# Side-chain mutations in a nanobody against an HPt domain-containing protein

## The starting design and how it sits

The target was an HPt domain-containing protein from Alphaproteobacteria; domains of this family relay phosphoryl groups in bacterial signalling. The binder was a nanobody, a single antibody domain that contacts its target mainly through three loops, CDR1, CDR2 and CDR3. Every structure and every effect on binding described here was computed, not measured by experiment. Residues are numbered sequentially along each chain.

Target sequence: MISWRCREDSMMLELQDLVQRLEATGRQILETPTQLDLHRDLLQLIHQISVLARAPDLPLFLRSGAKDIETSAVRVARTLEAPASPDLAEIVREMQASLEALRSAIERGRA

Starting nanobody sequence: EVQLVESGGGVVQPGGSLRLSCAASGSISSVDIMAWYRQAPGKQRELVALILKSGDINSADSVKGRFTISRVNAKDTVYLQMNSLRPEDTALYYCYMFMLGDDGVAEYWGQGTLVTVSS

In the predicted complex, the nanobody lay across a helical surface of the target. Its CDR1 residue Ile33 sat against target Leu43 and His47, and framework Tyr37 contacted His47 and Val51, with a hydrogen bond to His47. In CDR2, Leu52 lay over target Arg40 and Gln44, Asp56 formed a salt bridge with Arg40, and Asn58 hydrogen-bonded to Gln44.

CDR3 covered the rest. Tyr96 and Phe98 bordered His47, while Leu100 filled a greasy patch made by target Leu43, Ile46, Val74 and the carbon chain of Arg78. The backbones of Leu100 and Gly101 also hydrogen-bonded to Arg78. Further along the loop, Val105 lay on Glu70 and Glu107 formed a salt bridge with Arg54. This design was the first current lead.

## Ile33 to Leu, Leu52 to Pro and Leu100 to Tyr

The combined effect of Ile33 to Leu, Leu52 to Pro and Leu100 to Tyr on target engagement was predicted to be a large reduction relative to the current lead, which was kept. The mutations touched all three loops, at positions facing Leu43 and His47, Arg40 and Gln44, and the patch around Arg78. The variant's placement was too uncertain for its new contacts to be read. Proline's rigidity or tyrosine's bulk may have contributed, but the three mutations cannot be separated.

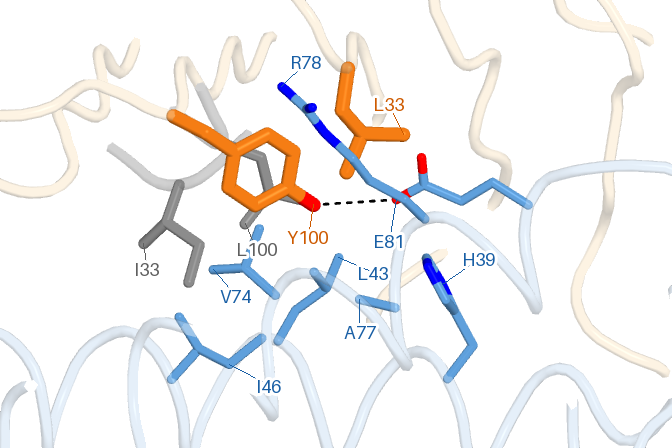
Close-up of Leu100 to Tyr and Ile33 to Leu, with old side chains gray, new ones orange and target residues, including Leu43, Ile46, Val74 and Arg78, blue. The close-ups each come from a single predicted structure, whose polar contacts are dashed; the text follows the consensus of the predictions, so the two can differ.

## Leu100 to Ile

Once the Leu100 to Ile variant was considered, binding of the nanobody to the target was expected to decrease relative to the current lead, so the leucine stayed. Isoleucine still touched target Leu43 and Arg78 but lost Ile46, Val74 and the backbone hydrogen bond to Arg78. Nearby, Ile33 also lost Leu43. The two side chains are equally greasy and alike in size, so the difference probably lay in shape, with the branch of isoleucine fitting the patch less well.

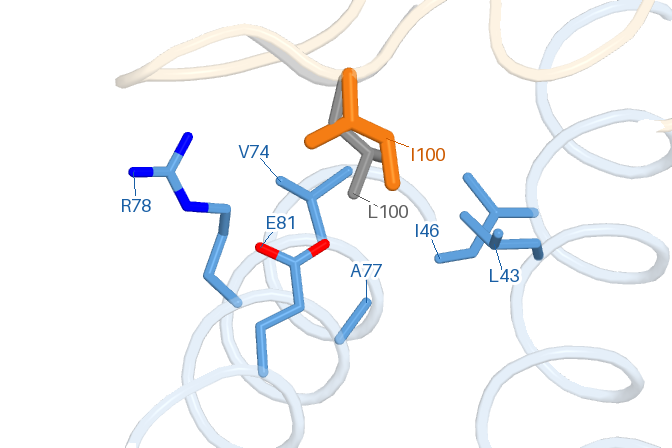
Close-up of Leu100 to Ile beside target Leu43, Ile46, Val74 and Arg78.

## Leu52 to Phe

Leu52 to Phe was expected to strengthen the complex with the target, and this variant became the current lead. The CDR2 side chain kept the same two neighbours, target Arg40 and Gln44, while framework Leu47 lost its contact with His47. A likely reason for the gain is size: phenylalanine offers a broader surface to the long side chains of Arg40 and Gln44.

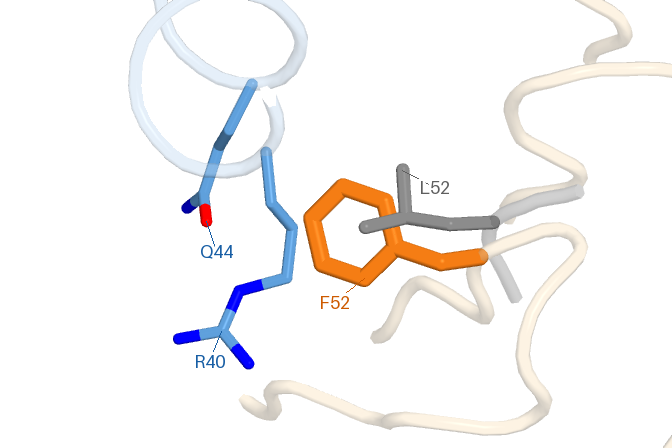
Close-up of Leu52 to Phe beside target Arg40 and Gln44.

## Tyr96 to Ile, Phe98 to Leu and Leu100 to Asn

The joint effect of Tyr96 to Ile, Phe98 to Leu and Leu100 to Asn on target engagement was predicted to be a large reduction relative to the current lead, which was retained. Before the change, Tyr96 met His47 and Val51, Phe98 met Ile46 and His47, and Leu100 met Leu43 and Val74. No reliable placement was obtained for the variant. Two aromatic rings were lost and a polar side chain was put into a greasy patch, either of which could plausibly hurt, but the blame cannot be divided.

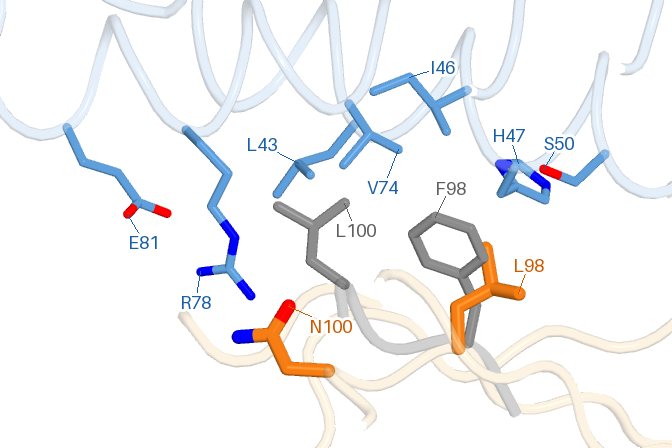
Close-up of Leu100 to Asn and Phe98 to Leu, with the variant laid onto the earlier design's pose, near target Leu43, Ile46, His47 and Val74.

## Gly101 to Leu

Once the Gly101 to Leu variant was considered, binding of the nanobody to the target was expected to increase relative to the current lead, and the mutation was carried forward. Residue 101 touched the target only through its backbone, which hydrogen-bonded to Arg78 before and after. The new side chain made no listed contact of its own, so the contacts do not explain the gain. Leucine is less flexible than glycine, and a steadier loop is one possibility.

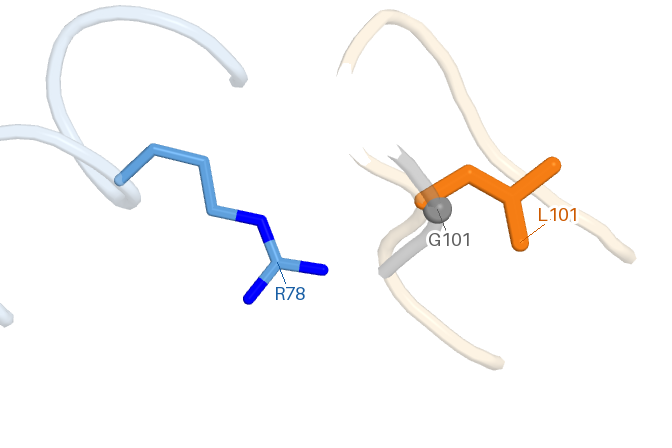
Close-up of Gly101 to Leu beside target Arg78.

## Phe98 to Trp

Phe98 to Trp was expected to leave the complex with the target about as strong as before, and the current lead kept its phenylalanine. Tryptophan held on to target Ile46 and His47, and added Leu43 and a hydrogen bond to Ser50. At the same time, the backbones of Leu100 and Leu101 lost their hydrogen bonds to Arg78. These gains and losses may have roughly cancelled.

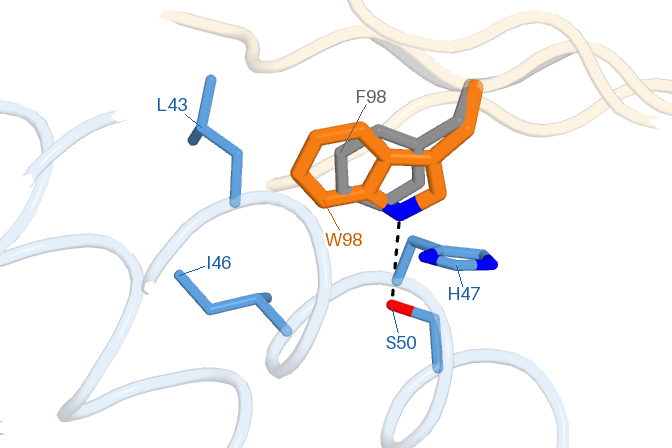
Close-up of Phe98 to Trp beside target Leu43, Ile46, His47 and Ser50.

## Tyr96 to Phe, Leu101 to Tyr and Val105 to Tyr

The combined effect of Tyr96 to Phe, Leu101 to Tyr and Val105 to Tyr on target engagement was predicted to be a large reduction relative to the current lead, which stood. Tyr96 had faced His47 and Val51, Leu101 had offered its backbone to Arg78, and Val105 had rested on Glu70. The variant could not be placed with confidence. Two bulky tyrosines may have crowded CDR3, though no single mutation can be held responsible.

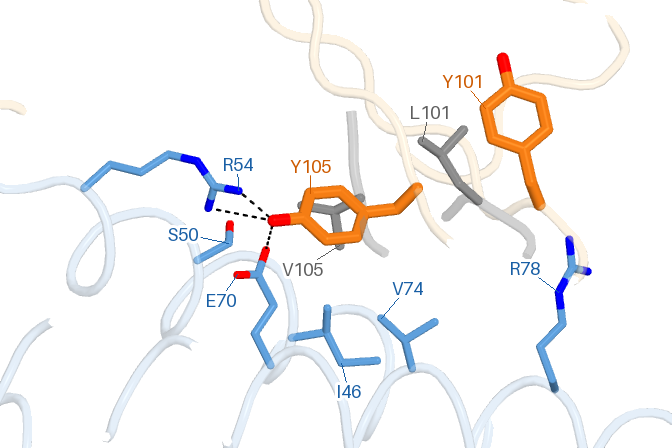
Close-up of Val105 to Tyr and Leu101 to Tyr near target Arg54, Glu70, Val74 and Arg78.

## Met34 to Val, Phe98 to Trp and Asp102 to Gly

Once the variant with Met34 to Val, Phe98 to Trp and Asp102 to Gly was considered, binding of the nanobody to the target was expected to increase relative to the current lead, and all three mutations were carried forward. Trp98 again reached Leu43, Ile46 and His47 and hydrogen-bonded to Ser50. Gly102 gained a backbone hydrogen bond to Arg78, where the aspartate had made only slight contact, and Asp32 now touched Leu43.

There were costs: the backbone hydrogen bonds from Leu100 and Leu101 to Arg78 disappeared, as did the salt bridge between Glu107 and Arg54. Residue 34 made no steady contact in either form. Since tryptophan alone had changed little, the benefit probably needed one or both of the other mutations, but which one was not resolved.

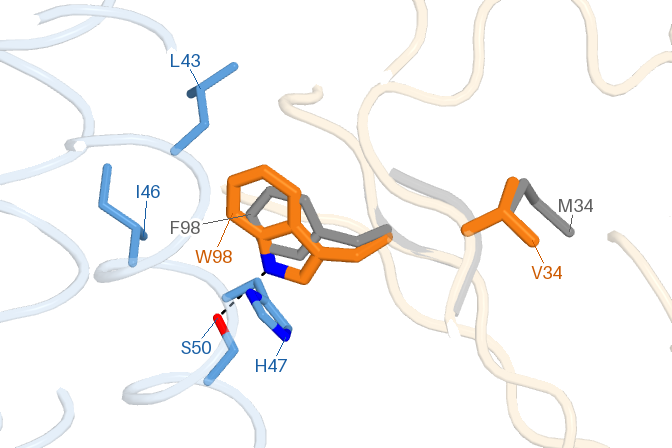
Close-up of Phe98 to Trp and Met34 to Val, with target Leu43, Ile46, His47 and Ser50.

## Val31 to Ala

Val31 to Ala was expected to leave the complex with the target essentially unchanged, and the current lead kept its valine. This CDR1 residue had no steady contact with the target, and neither did the alanine. Trimming a side chain that faces no partner would be expected to matter little.

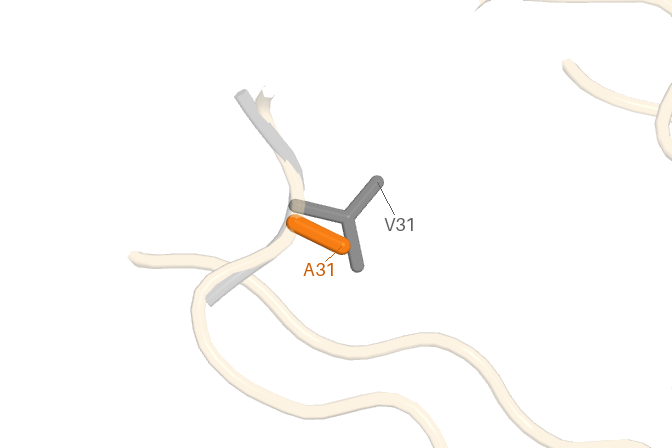
Close-up of Val31 to Ala, where no target residue is close enough to be drawn.

## Tyr96 to Trp, Trp98 to Tyr and Glu107 to Asn

The joint effect of Tyr96 to Trp, Trp98 to Tyr and Glu107 to Asn on target engagement was predicted to be a large reduction relative to the current lead, which remained in place. Tyr96 had touched His47 and Val51, Trp98 had spanned Leu43, Ile46 and His47, and Glu107 had lain against Arg54. The variant's pose was unreliable. The exchange kept aromatic rings at 96 and 98, so aromaticity alone was evidently not enough; asparagine also removed a negative charge near Arg54.

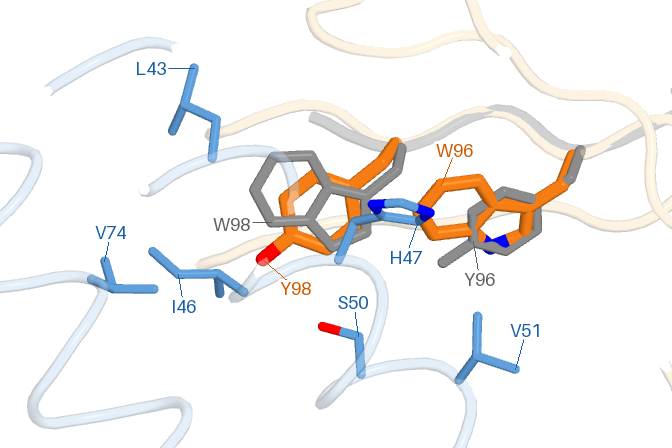
Close-up of Trp98 to Tyr and Tyr96 to Trp, with the variant laid onto the earlier design's pose, near target Leu43, Ile46, His47 and Val51.

## Asp32 to Val

Once the Asp32 to Val variant was considered, binding of the nanobody to the target was expected to decrease greatly relative to the current lead, so the aspartate stayed. Valine still touched target Leu43, but Ile33 lost that residue, and Tyr37 lost both its contact and its hydrogen bond with His47. Tyr96 gained a hydrogen bond to His47. The mutation removed a negative charge and seems to have disturbed its neighbours, though these changes do not fully account for so large a loss.

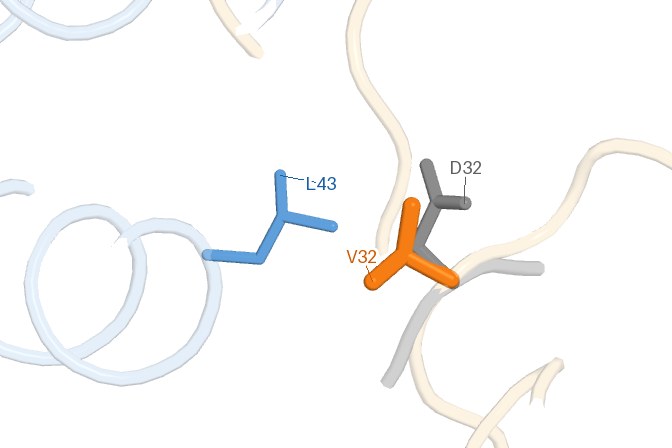
Close-up of Asp32 to Val beside target Leu43.

## Phe52 to Gln

Phe52 to Gln was expected to leave the complex with the target about as strong as before, and the current lead kept its phenylalanine. Glutamine stayed against Arg40 and hydrogen-bonded to that residue's backbone, but gave up Gln44. Tyr37 also lost its contact with His47. The new polar contact may have made up for the lost aromatic surface.

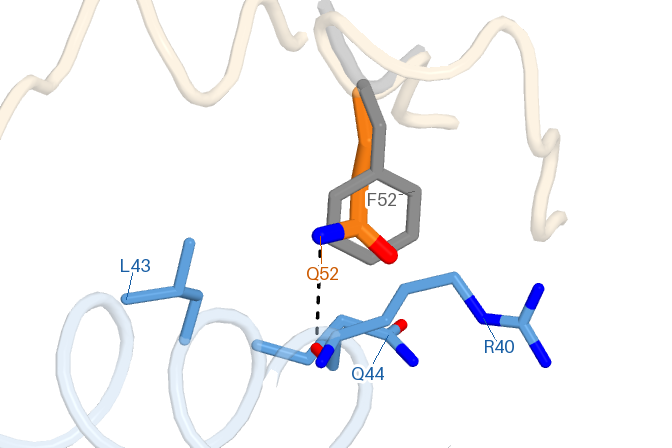
Close-up of Phe52 to Gln beside target Arg40, Leu43 and Gln44.

## Asp103 to Pro

The effect of Asp103 to Pro on target engagement was predicted to be negligible relative to the current lead, which was kept. Asp103 had by then lost the backbone hydrogen bond to Thr71 present in the starting design, and only grazed target Val74. Proline did the same. With so little contact at stake, a small effect is unsurprising.

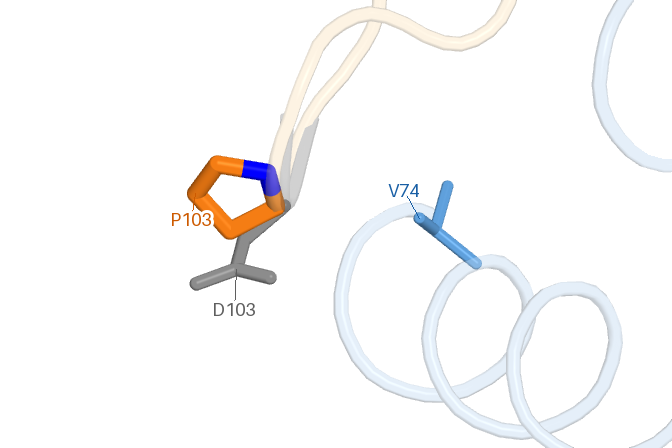
Close-up of Asp103 to Pro beside target Val74.

## Ile33 to Leu, Leu50 to Tyr and Phe52 to Leu

Once the variant with Ile33 to Leu, Leu50 to Tyr and Phe52 to Leu was considered, binding of the nanobody to the target was expected to decrease relative to the current lead, which was retained. Leu33 exchanged target Leu43 for Gln44 while keeping His47, Tyr50 stayed on Gln44, and Leu52 kept only Arg40. Elsewhere, the nanobody's own Gln44 lost a hydrogen bond to the backbone of target Met11, and Asn58 lost its bond to target Gln44. The smaller residue at 52 may have contributed, but the mutations were not separated.

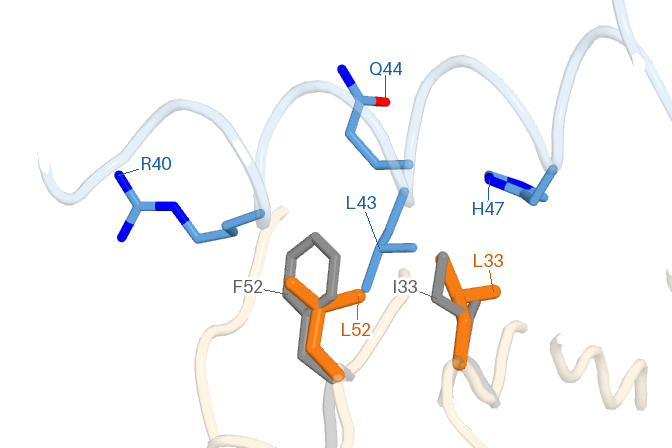
Close-up of Ile33 to Leu and Phe52 to Leu beside target Arg40, Leu43, Gln44 and His47.

## Asn58 to Ile

Asn58 to Ile was expected to leave the complex with the target largely unchanged, and the current lead kept its asparagine. Isoleucine cannot hydrogen-bond through its side chain, so the bond to target Gln44 was replaced by a marginal touch, and Leu50 lost Gln44 as well. The hydrogen bond seems to have been worth little on balance.

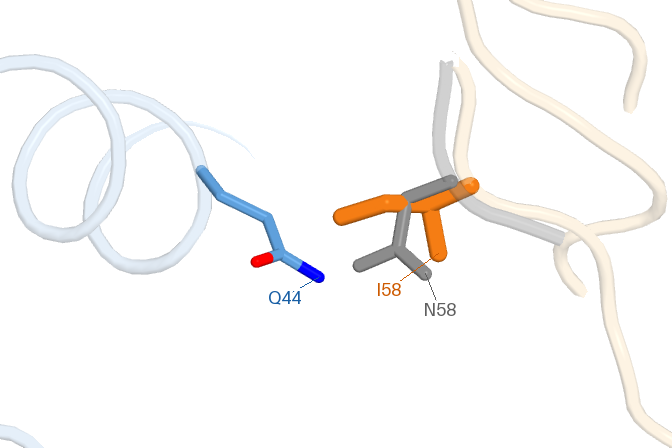
Close-up of Asn58 to Ile beside target Gln44.

## Phe52 to Ala

The effect of Phe52 to Ala on target engagement was predicted to be a reduction relative to the current lead, which kept its phenylalanine. Alanine lost Arg40 and only brushed Gln44, while Ile33 shifted from Leu43 towards Gln44. Alanine was probably too short to cover this part of the helix.

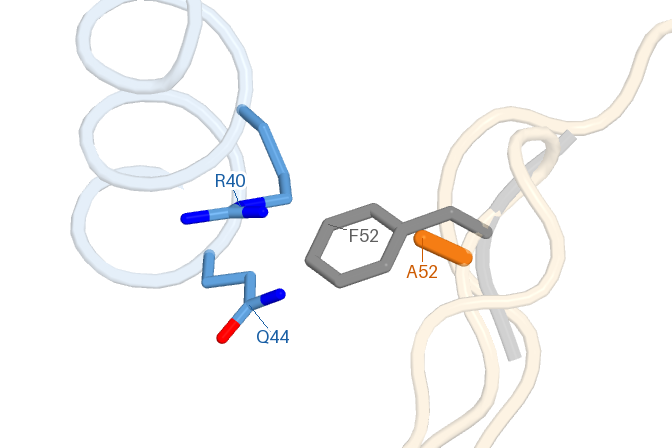
Close-up of Phe52 to Ala beside target Arg40 and Gln44.

## Val105 to Ser

Once the Val105 to Ser variant was considered, binding of the nanobody to the target was expected to decrease relative to the current lead, so the valine stayed. Serine gained a hydrogen bond to Glu70 but lost valine's contact with that side chain, and Tyr37 lost its contact with His47. The hydrogen bond apparently did not repay the lost greasy surface.

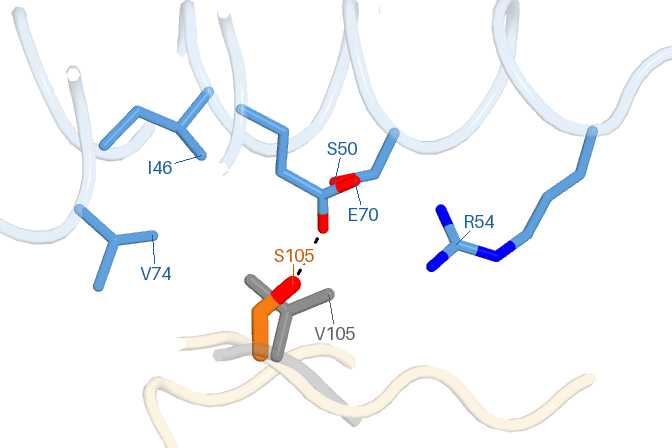
Close-up of Val105 to Ser, with target residues including Arg54, Glu70 and Val74.

## The final design

The overall best was the variant that introduced Val34, Trp98 and Gly102 on top of Phe52 and Leu101. Its binding was predicted to be far stronger than that of the starting design.

Final nanobody sequence: EVQLVESGGGVVQPGGSLRLSCAASGSISSVDIVAWYRQAPGKQRELVALIFKSGDINSADSVKGRFTISRVNAKDTVYLQMNSLRPEDTALYYCYMWMLLGDGVAEYWGQGTLVTVSS

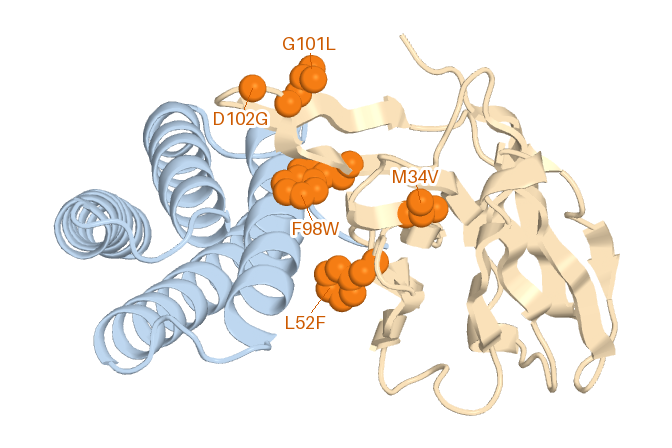
The whole final complex, with the target pale blue, the nanobody pale orange and the side chains that differ from the start shown as orange spheres.

## What this target wants from a binder

The predictions favored a greasy, well-shaped core over target Leu43, Ile46, His47 and Val74, bordered by residues suited to Arg40, Gln44, Glu70 and Arg78. At position 100, leucine was preferred: isoleucine alone was worse, and tyrosine and asparagine appeared only in failing combinations. At 98, phenylalanine and tryptophan were near equals when swapped alone, while leucine and tyrosine occurred only in combinations that fared far worse. Tyr96 was never changed by itself, but every combination that altered it lost heavily, so keeping it is the cautious choice.

At 52, the predictions favored a side chain long enough to cover Arg40. Phenylalanine improved on leucine, glutamine matched it, and alanine fell short. Val105 was preferred to serine against Glu70, and Asp32 should be kept, although its importance is only partly explained. Leucine at 101 helped without a visible contact. Val34 and Gly102 arrived together with Trp98, so their separate worth is unknown.

Positions 31, 58 and 103 tolerated the single mutations tried. The salt bridge between Asp56 and Arg40 persisted in the final design but was never tested. What the predictions advise against is shortening residue 52, reshaping Leu100, or removing the charge at Asp32.